# A nanobody against an Acer S-protein homolog, one substitution at a time

We start with a 124-residue nanobody that sits against the strands of its target, an S-protein homolog from Acer, using two of its binding loops, CDR2 and CDR3.

Here is the target: MVAGSIFSGKTTIFIKNNFHSNANSLYVHCRSKDDDIGEHWLDVGQTIAWSFHENAWSTTLFHCYAQWGNQKKYFNAYEYEGTTKNCCVDKGRVTWVLEENGLRAIETNPEKKPQDQDEELTKLNWD

And here is the starting design: QVQLVESGGGLVQAGGSLRLSCAASGRTISKATVGWFRRAPGKEREFVATISGSGGSTFYTDSVKGRFTISRDHAKNTVSLQMNSLRPEDTAVYYCAASGNKVFYFGANFYDYWGQGTRVTVSA

This is the structural model for those sequences.
């Protein structure tokens, strides 16, 4: 197949509330230049996800805000290659696990064998 | 208000197949994220499968991967769930649900538009 031309080129980002307390809902709002994912309030264990194709200039950036009680963070759930960053250029599927100790980005490869472990790509601290 | 209508349910022997269909009345679902949920007696609705508005992305709960296939027919403005290798534990009322945005939801609470459900019974 012609390399690179088609990809299903598709990236999926998941955001999961992995807190152990229901004292607060996890608020998350993510957006890029072209897409507003919308405000979401997640209870423990709940997940949202969205898919997109990298734009033609490879400049797609999803900027997010998350809050759980007094814990707050602005973070980039997806960044164009060549920026230092939070994550996750060229990963087909990334799960952000938001929990008491921070925000972790985990690569979840759908072609991975059952014995393979998911890879933690980065970890951020709450502000 | 959009109404979703499911069809294709019925009684089937274990190992058999059924194809469920979901259509919207009065409005297209061609750009909506659509999900299938099911409710077994005495249980909460559980996520089964979801498909993006374009049809390019799908997700399945683990217990149905490899057996169920969700697909979209844009010309007919329908979403279908092909259920193969059915098991008694697949017995439930199946609901389709739609969201007005591109976000995939894996919990029933997030969906605004629901069908009335179609019953699937899988006998041993």
């Amino acid at each position: 197949m012609v390399a690179g031309s088609i990809f299903s080129g598709k990236t999926t980002i998941f955001i999961k509330n992995n807190f152990h307390s229901n004292a607060n809902s996890l608020y998350v709002h993510c957006r890029s230049k072209d897409d507003d994912i919308g405000e979401h309030w997640l209870d423990v264990g709940q997940t949202i996800a969205w898919s997109f194709h990298e734009n033609a200039w490879s400049t797609t950036l999803f900027h997010c805000y998350a809050q759980w009680g007094n814990q707050k963070k602005y973070f980039n759930a997806y960044e164009y290659e060549g920026t230092t960053k939070n994550c996750c250029v060229d990963k087909g599927r990334v799960t952000w696990v938001l929990e008491e100790n921070g925000l972790r980005a985990i690569e979840t490869n759908p072609e991975k064998k059952p014995q393979d472990q998911d890879e933690e790509l980065t970890k951020l601290n709450w502000d | 208000q959009v109404q979703l209508v499911e069809s294709g349910g019925g009684l089937v022997q274990a190992g058999g197949s059924l194809r469920l269909s979901c259509a919207a009345s009065g409005r297209t679902i061609s750009k909506a994220t659509v999900g299938w949920f099911r409710r077994a007696p005495g249980k909460e609705r559980e996520f089964v499968a979801t498909i993006s508005g374009s049809g390019g992305s799908t997700f399945y709960t683990d217990s149905v991967k490899g057996r169920f296939t969700i697909s979209r027919d844009h010309a007919k403005n329908t979403v279908s769930l092909q259920m193969n290798s059915l098991r008694p534990e697949d017995t439930a009322v199946y609901y389709c649900a739609a969201s007005g945005n591109k976000v995939f939801y894996f919990g029933a609470n997030f969906y605004d538009y629901w069908g009335q459900g179609t019953r699937v019974t899988v006998s041993a």

Every structure and binding effect here is computed, and none is measured. Numbering runs sequentially along each chain, with no antibody scheme.

In CDR3, the binder's Phe104 makes a backbone-to-backbone hydrogen bond with target Ala49. Around it, Val103, Tyr105, Phe106 and Phe110 cover a largely nonpolar target surface that includes Phe14, Ile37, His40, Leu42 and Ile48, while binder Lys102 forms a salt bridge with target Asp35. In CDR2, Gly56 and Ser57 hydrogen-bond to the target's Lys10 and Ser51, respectively, and Phe59 rests against its Thr12, Phe14 and Arg93.

We compare each variant with the best design so far, which we call the template.

## Histidine in place of Phe104

Let's talk about histidine in place of the binder's Phe104. It badly hurts predicted binding. Besides its backbone hydrogen bond, this CDR3 residue lies against target Ala49 and Trp50. With histidine, the binder cannot be placed reliably, so we have no new contacts to read. A smaller, more polar ring plausibly suits those nonpolar neighbours less well. We keep Phe104.

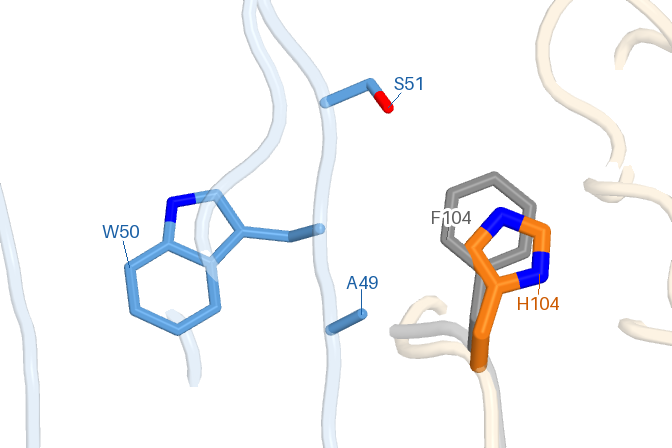
Histidine in place of Phe104, with the old side chain in gray, the new one in orange, and target Ala49, Trp50 and Ser51 in blue. Each close-up shows one of several predicted models, with close polar atoms joined by dashes; only those that persist from model to model count as bonds in the text.

## Aspartate in place of Gly56

Aspartate in place of Gly56, when put into the template, shifts predicted binding favorably. The backbone at this CDR2 position hydrogen-bonds to target Lys10 both before and after, so the contacts don't explain the gain. A negative charge near the lysine may help even without a salt bridge. Asp56 joins the template.

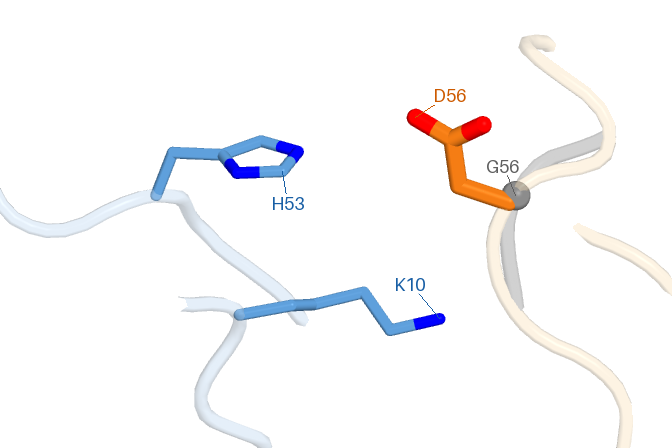
Aspartate in place of Gly56, with target Lys10 and His53.

## Tyrosine in place of Phe110

Bearing tyrosine in place of Phe110, the binder is predicted to bind far less strongly. In the template, this CDR3 ring leans on target Leu42 and Gln46, but the variant's position on the target is uncertain. Tyrosine adds only a hydroxyl, which may be hard to accommodate here. Phe110 stays.

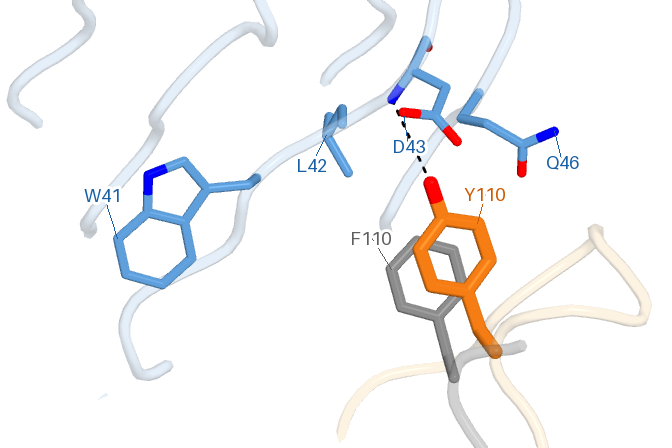
Tyrosine in place of Phe110, with target Trp41, Leu42, Asp43 and Gln46.

## Serine in place of Tyr105

Serine in place of Tyr105 versus the template: much weaker, by prediction. This CDR3 tyrosine hydrogen-bonds to target His40 and nestles against both His40 and Ile48. No dependable complex emerges with serine, which keeps a hydroxyl but probably lacks the reach and surface to do either job. We retain Tyr105.

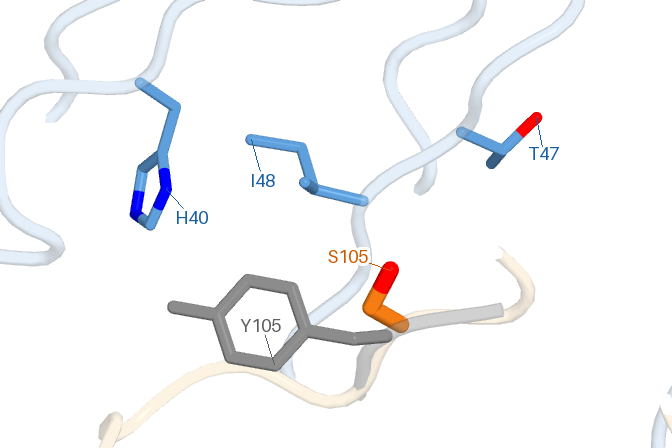
Serine in place of Tyr105, with target His40, Thr47 and Ile48.

## Tyrosine in place of Phe59

With tyrosine in place of Phe59, computed binding comes out far weaker than for the template. This CDR2 phenylalanine covers target Thr12, Phe14 and Arg93, and we get no trustworthy placement for its replacement. Burying a hydroxyl without a good partner is costly, which could be the trouble. The template keeps Phe59.

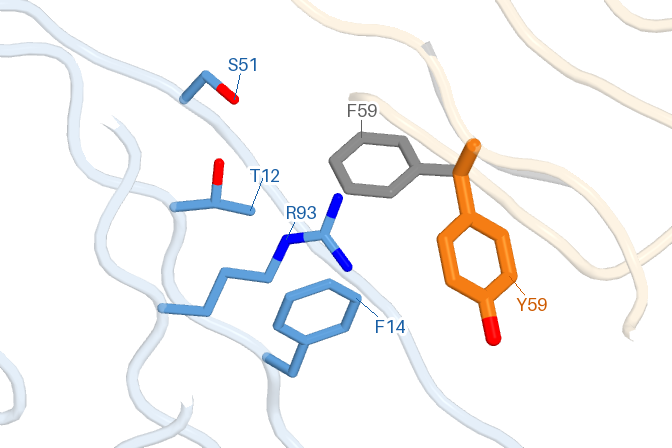
Tyrosine in place of Phe59, laid onto the earlier design's pose, with target Thr12, Phe14, Ser51 and Arg93.

## Tryptophan in place of Val103

Once tryptophan stands in place of Val103, the binder is expected to grip the target much more loosely than the template does. The valine, in CDR3, fits among target Ile37, His40 and Ile48. How the variant sits is unresolved, but so large a ring may crowd the site and disturb the backbone hydrogen bond next door. Val103 remains.

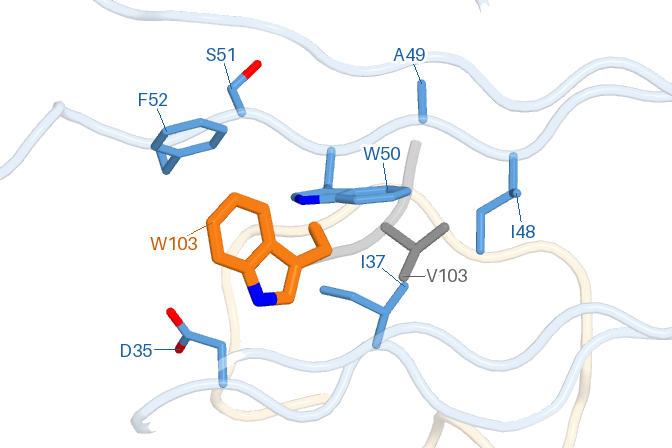
Tryptophan in place of Val103, with target residues including Asp35, Ile37, Ile48 and Trp50.

## Methionine in place of Phe59

Let's turn to methionine in place of Phe59. It hurts predicted binding severely. We give up the ring that meets target Thr12, Phe14 and Arg93, and no clear binding arrangement results. Methionine is nonpolar but flexible, and since tyrosine also fares poorly, this spot seems to prefer a flat ring without a polar tip. We stay with phenylalanine.

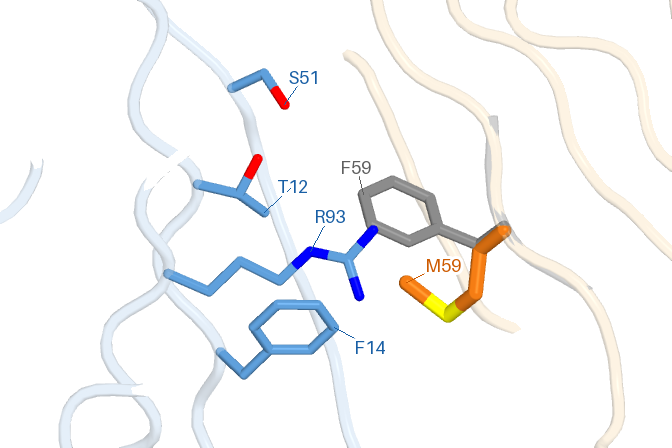
Methionine in place of Phe59, laid onto the earlier design's pose, with target Thr12, Phe14, Ser51 and Arg93.

## Phenylalanine in place of Val103

Phenylalanine in place of Val103, when introduced into the template, shifts modelled binding sharply for the worse. Where valine touches target Ile37, His40 and Ile48, phenylalanine's contacts cannot be assigned with confidence. Taken with tryptophan, this suggests that there is too little room for an aromatic ring, however hydrophobic. We keep the valine.

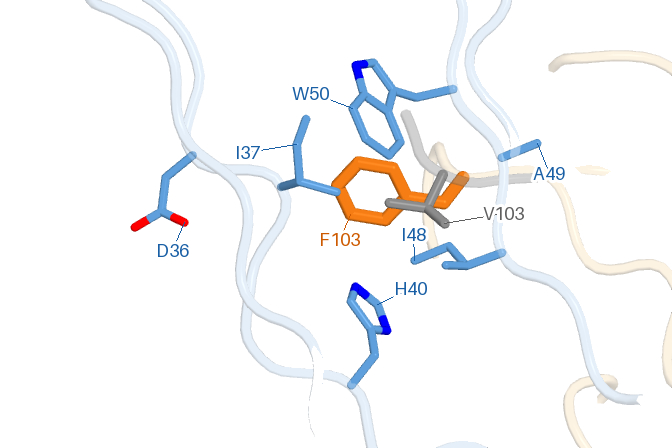
Phenylalanine in place of Val103, with target residues including Ile37, His40, Ile48 and Trp50.

## Threonine in place of Ser57

Bearing threonine in place of Ser57, the binder is predicted to bind more strongly. In the current template, this CDR2 serine hydrogen-bonds to target Lys10 and Ser51 and also rests against the lysine. Threonine keeps only the hydrogen bond to Lys10, and binder Val103 loses touch with target Ile37. These losses don't explain a gain; perhaps the branched side chain steadies the loop. Thr57 is carried forward.

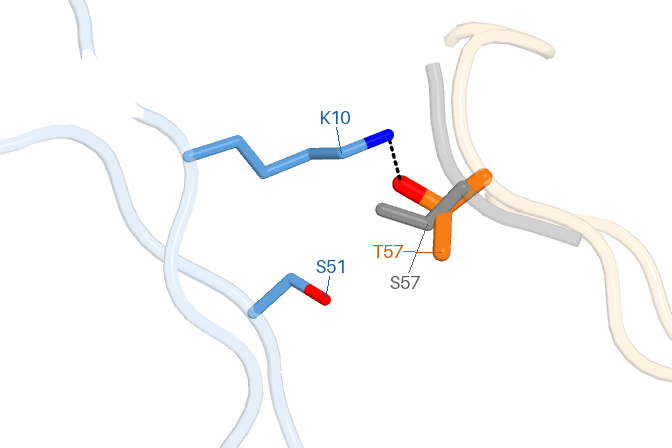
Threonine in place of Ser57, with target Lys10 and Ser51.

## Tyrosine in place of Phe110, alongside Thr57

Tyrosine in place of Phe110 versus the updated template: far weaker in predicted binding. This time we can read the contacts. Tyrosine preserves the packing against target Leu42 and Gln46, and adds hydrogen bonds to Gln46 and the backbone of Trp41. That leaves the loss unexplained, though the new bonds may not repay the cost of stripping water from the hydroxyl. Phe110 stays again.

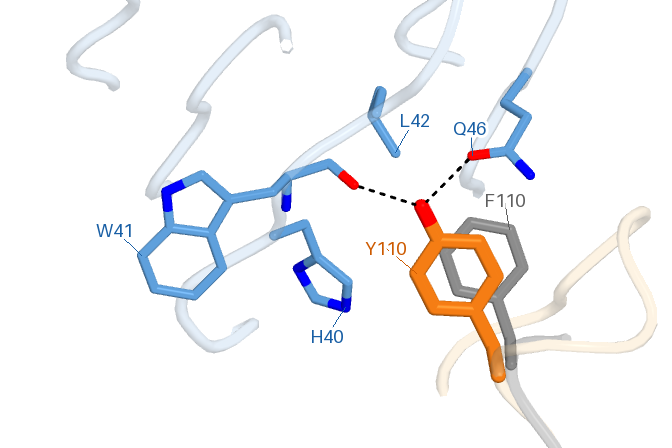
Tyrosine in place of Phe110, with target His40, Trp41, Leu42 and Gln46.

## Aspartate in place of Gly107

With aspartate in place of Gly107, computed binding comes out stronger than for the template. The glycine, in CDR3, has no lasting contact with the target, whereas aspartate settles against target Gln46. That added contact may account for the gain, and replacing a flexible glycine may also help the loop hold its shape. Asp107 enters the template.

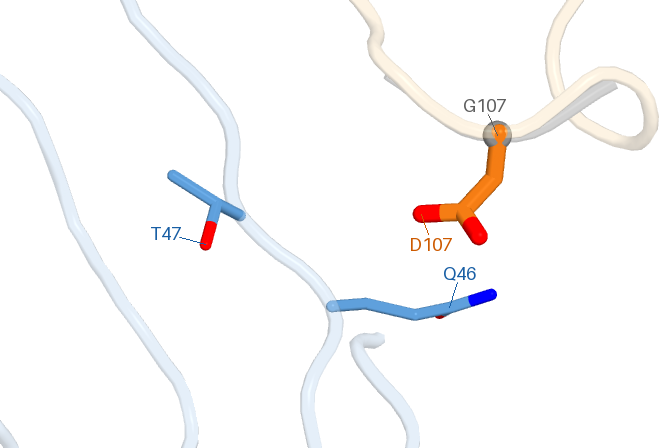
Aspartate in place of Gly107, with target Gln46 and Thr47.

## Histidine in place of Ser99

Once histidine is in place of Ser99, the binder is expected to grip the target more tightly than the template does. We are at the start of CDR3, where neither residue consistently touches the target, so the contacts offer no explanation. The larger side chain might support the loop from within. We carry His99 forward.

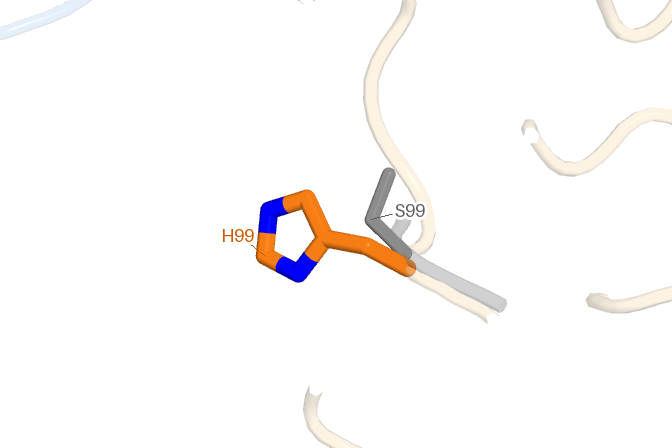
Histidine in place of Ser99, with no target residue close enough to be drawn.

## Aspartate in place of Ser54

Let's consider aspartate in place of Ser54. It leaves predicted binding about the same. This CDR2 serine has no persistent partner on the target, while aspartate forms a salt bridge with target Lys10. Meanwhile, binder Asp56 trades its backbone hydrogen bond to that lysine for a salt bridge of its own. With both carboxylates sharing one positive charge, the gains and the loss may cancel. We keep Ser54.

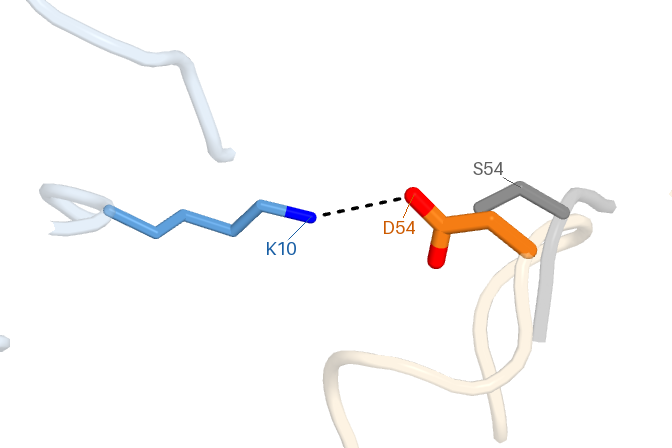
Aspartate in place of Ser54, with target Lys10.

## Arginine in place of Tyr105

Arginine in place of Tyr105, when set into the template, shifts predicted binding very unfavorably. Arginine still hydrogen-bonds to target His40 and touches Ile48, and it adds a hydrogen bond to Gln46 and contact with Leu42. But it no longer lies against His40, and binder Phe110 exchanges its contact with target Gln46 for one with His40. The tyrosine ring's fit appears to matter beyond its hydrogen bond. Tyr105 stays.

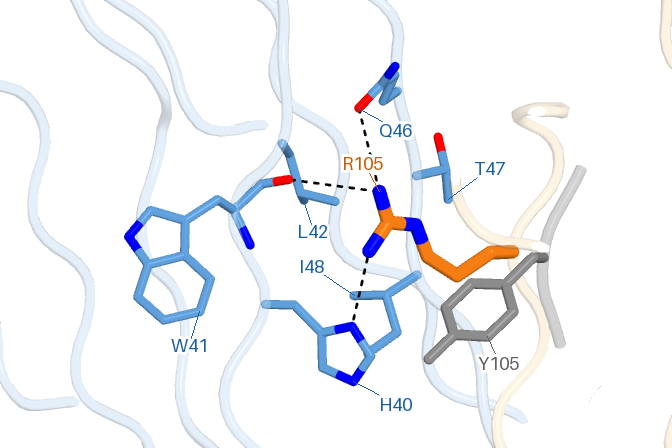
Arginine in place of Tyr105, with target residues including His40, Leu42, Gln46 and Ile48.

## Tryptophan in place of Tyr105

Bearing tryptophan in place of Tyr105, the binder is computed to bind much less strongly. We have no reliable structure to compare with tyrosine's hold on target His40 and Ile48. Together with serine and arginine, this suggests that the site needs tyrosine's particular shape, perhaps with its hydroxyl as well. The template is unchanged.

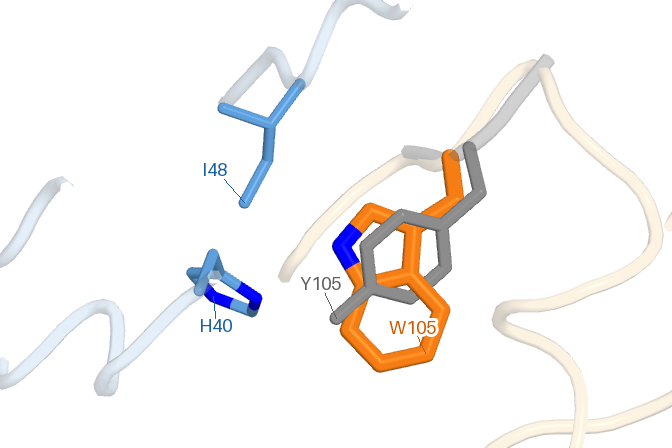
Tryptophan in place of Tyr105, with target His40 and Ile48.

## Alanine in place of Gly53

Alanine in place of Gly53 versus the template: about equivalent, by prediction. Neither residue at this CDR2 position keeps up any contact with the target. Binder Val103 loses its contact with target Ile37, which is present again in the template, at no evident cost. The methyl group seems tolerated but brings no clear benefit, so Gly53 remains.

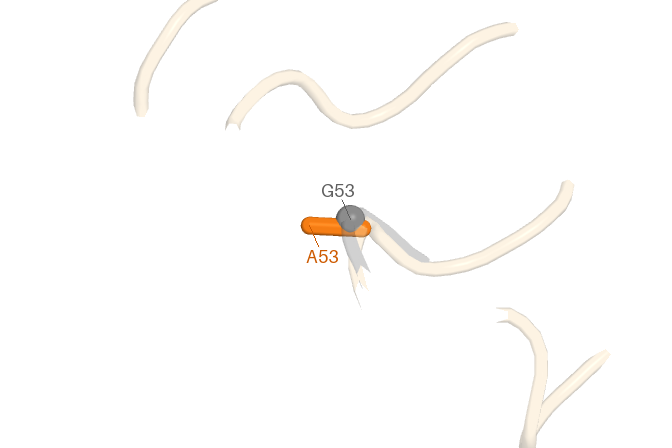
Alanine in place of Gly53, with no target residue near enough to be drawn.

## What this target wants from a binder

The best design carries Asp56, Thr57, His99 and Asp107, and its predicted binding is far better than the starting design's, with a confidently modelled interface.

Here is its sequence: QVQLVESGGGLVQAGGSLRLSCAASGRTISKATVGWFRRAPGKEREFVATISGSGDTTFYTDSVKGRFTISRDHAKNTVSLQMNSLRPEDTAVYYCAAHGNKVFYFDANFYDYWGQGTRVTVSA

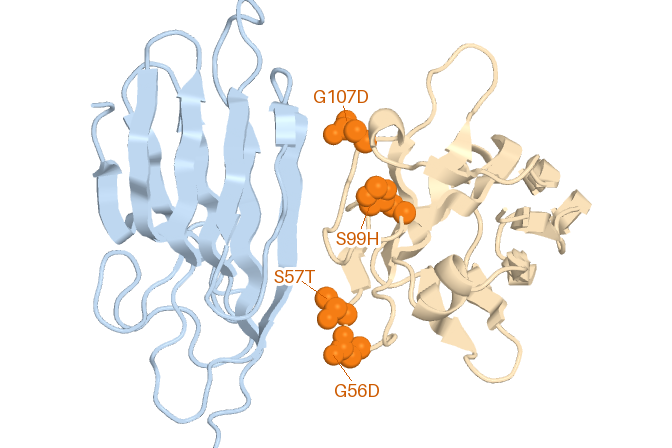
The whole final complex, with the target in pale blue, the binder in pale orange, and the side chains that differ from the start as orange spheres.

The predictions favor a closely fitted, largely aromatic core on the binder. That means phenylalanine at 59 against target Thr12 and Phe14, at 104 against Ala49 and Trp50, and at 110 against Leu42 and Gln46. It also means tyrosine at 105 and a compact valine at 103, both meeting target His40 and Ile48. The binder's Phe106 and its Lys102 salt bridge to target Asp35 persist, though no variant tests them.

Around that core, the predictions favor polar side chains on the binder: aspartate at 56 and threonine at 57 near target Lys10, aspartate at 107 beside target Gln46, and histidine at 99, away from direct contact.

They disfavor aromatic bulk at 103, an added hydroxyl at 59 or 110, methionine at 59, histidine at 104, and serine, arginine or tryptophan at 105. An extra hydrogen bond or salt bridge is no guarantee of a gain. For this target, the predictions favor preserving the fit of the core and refining the loop positions around it.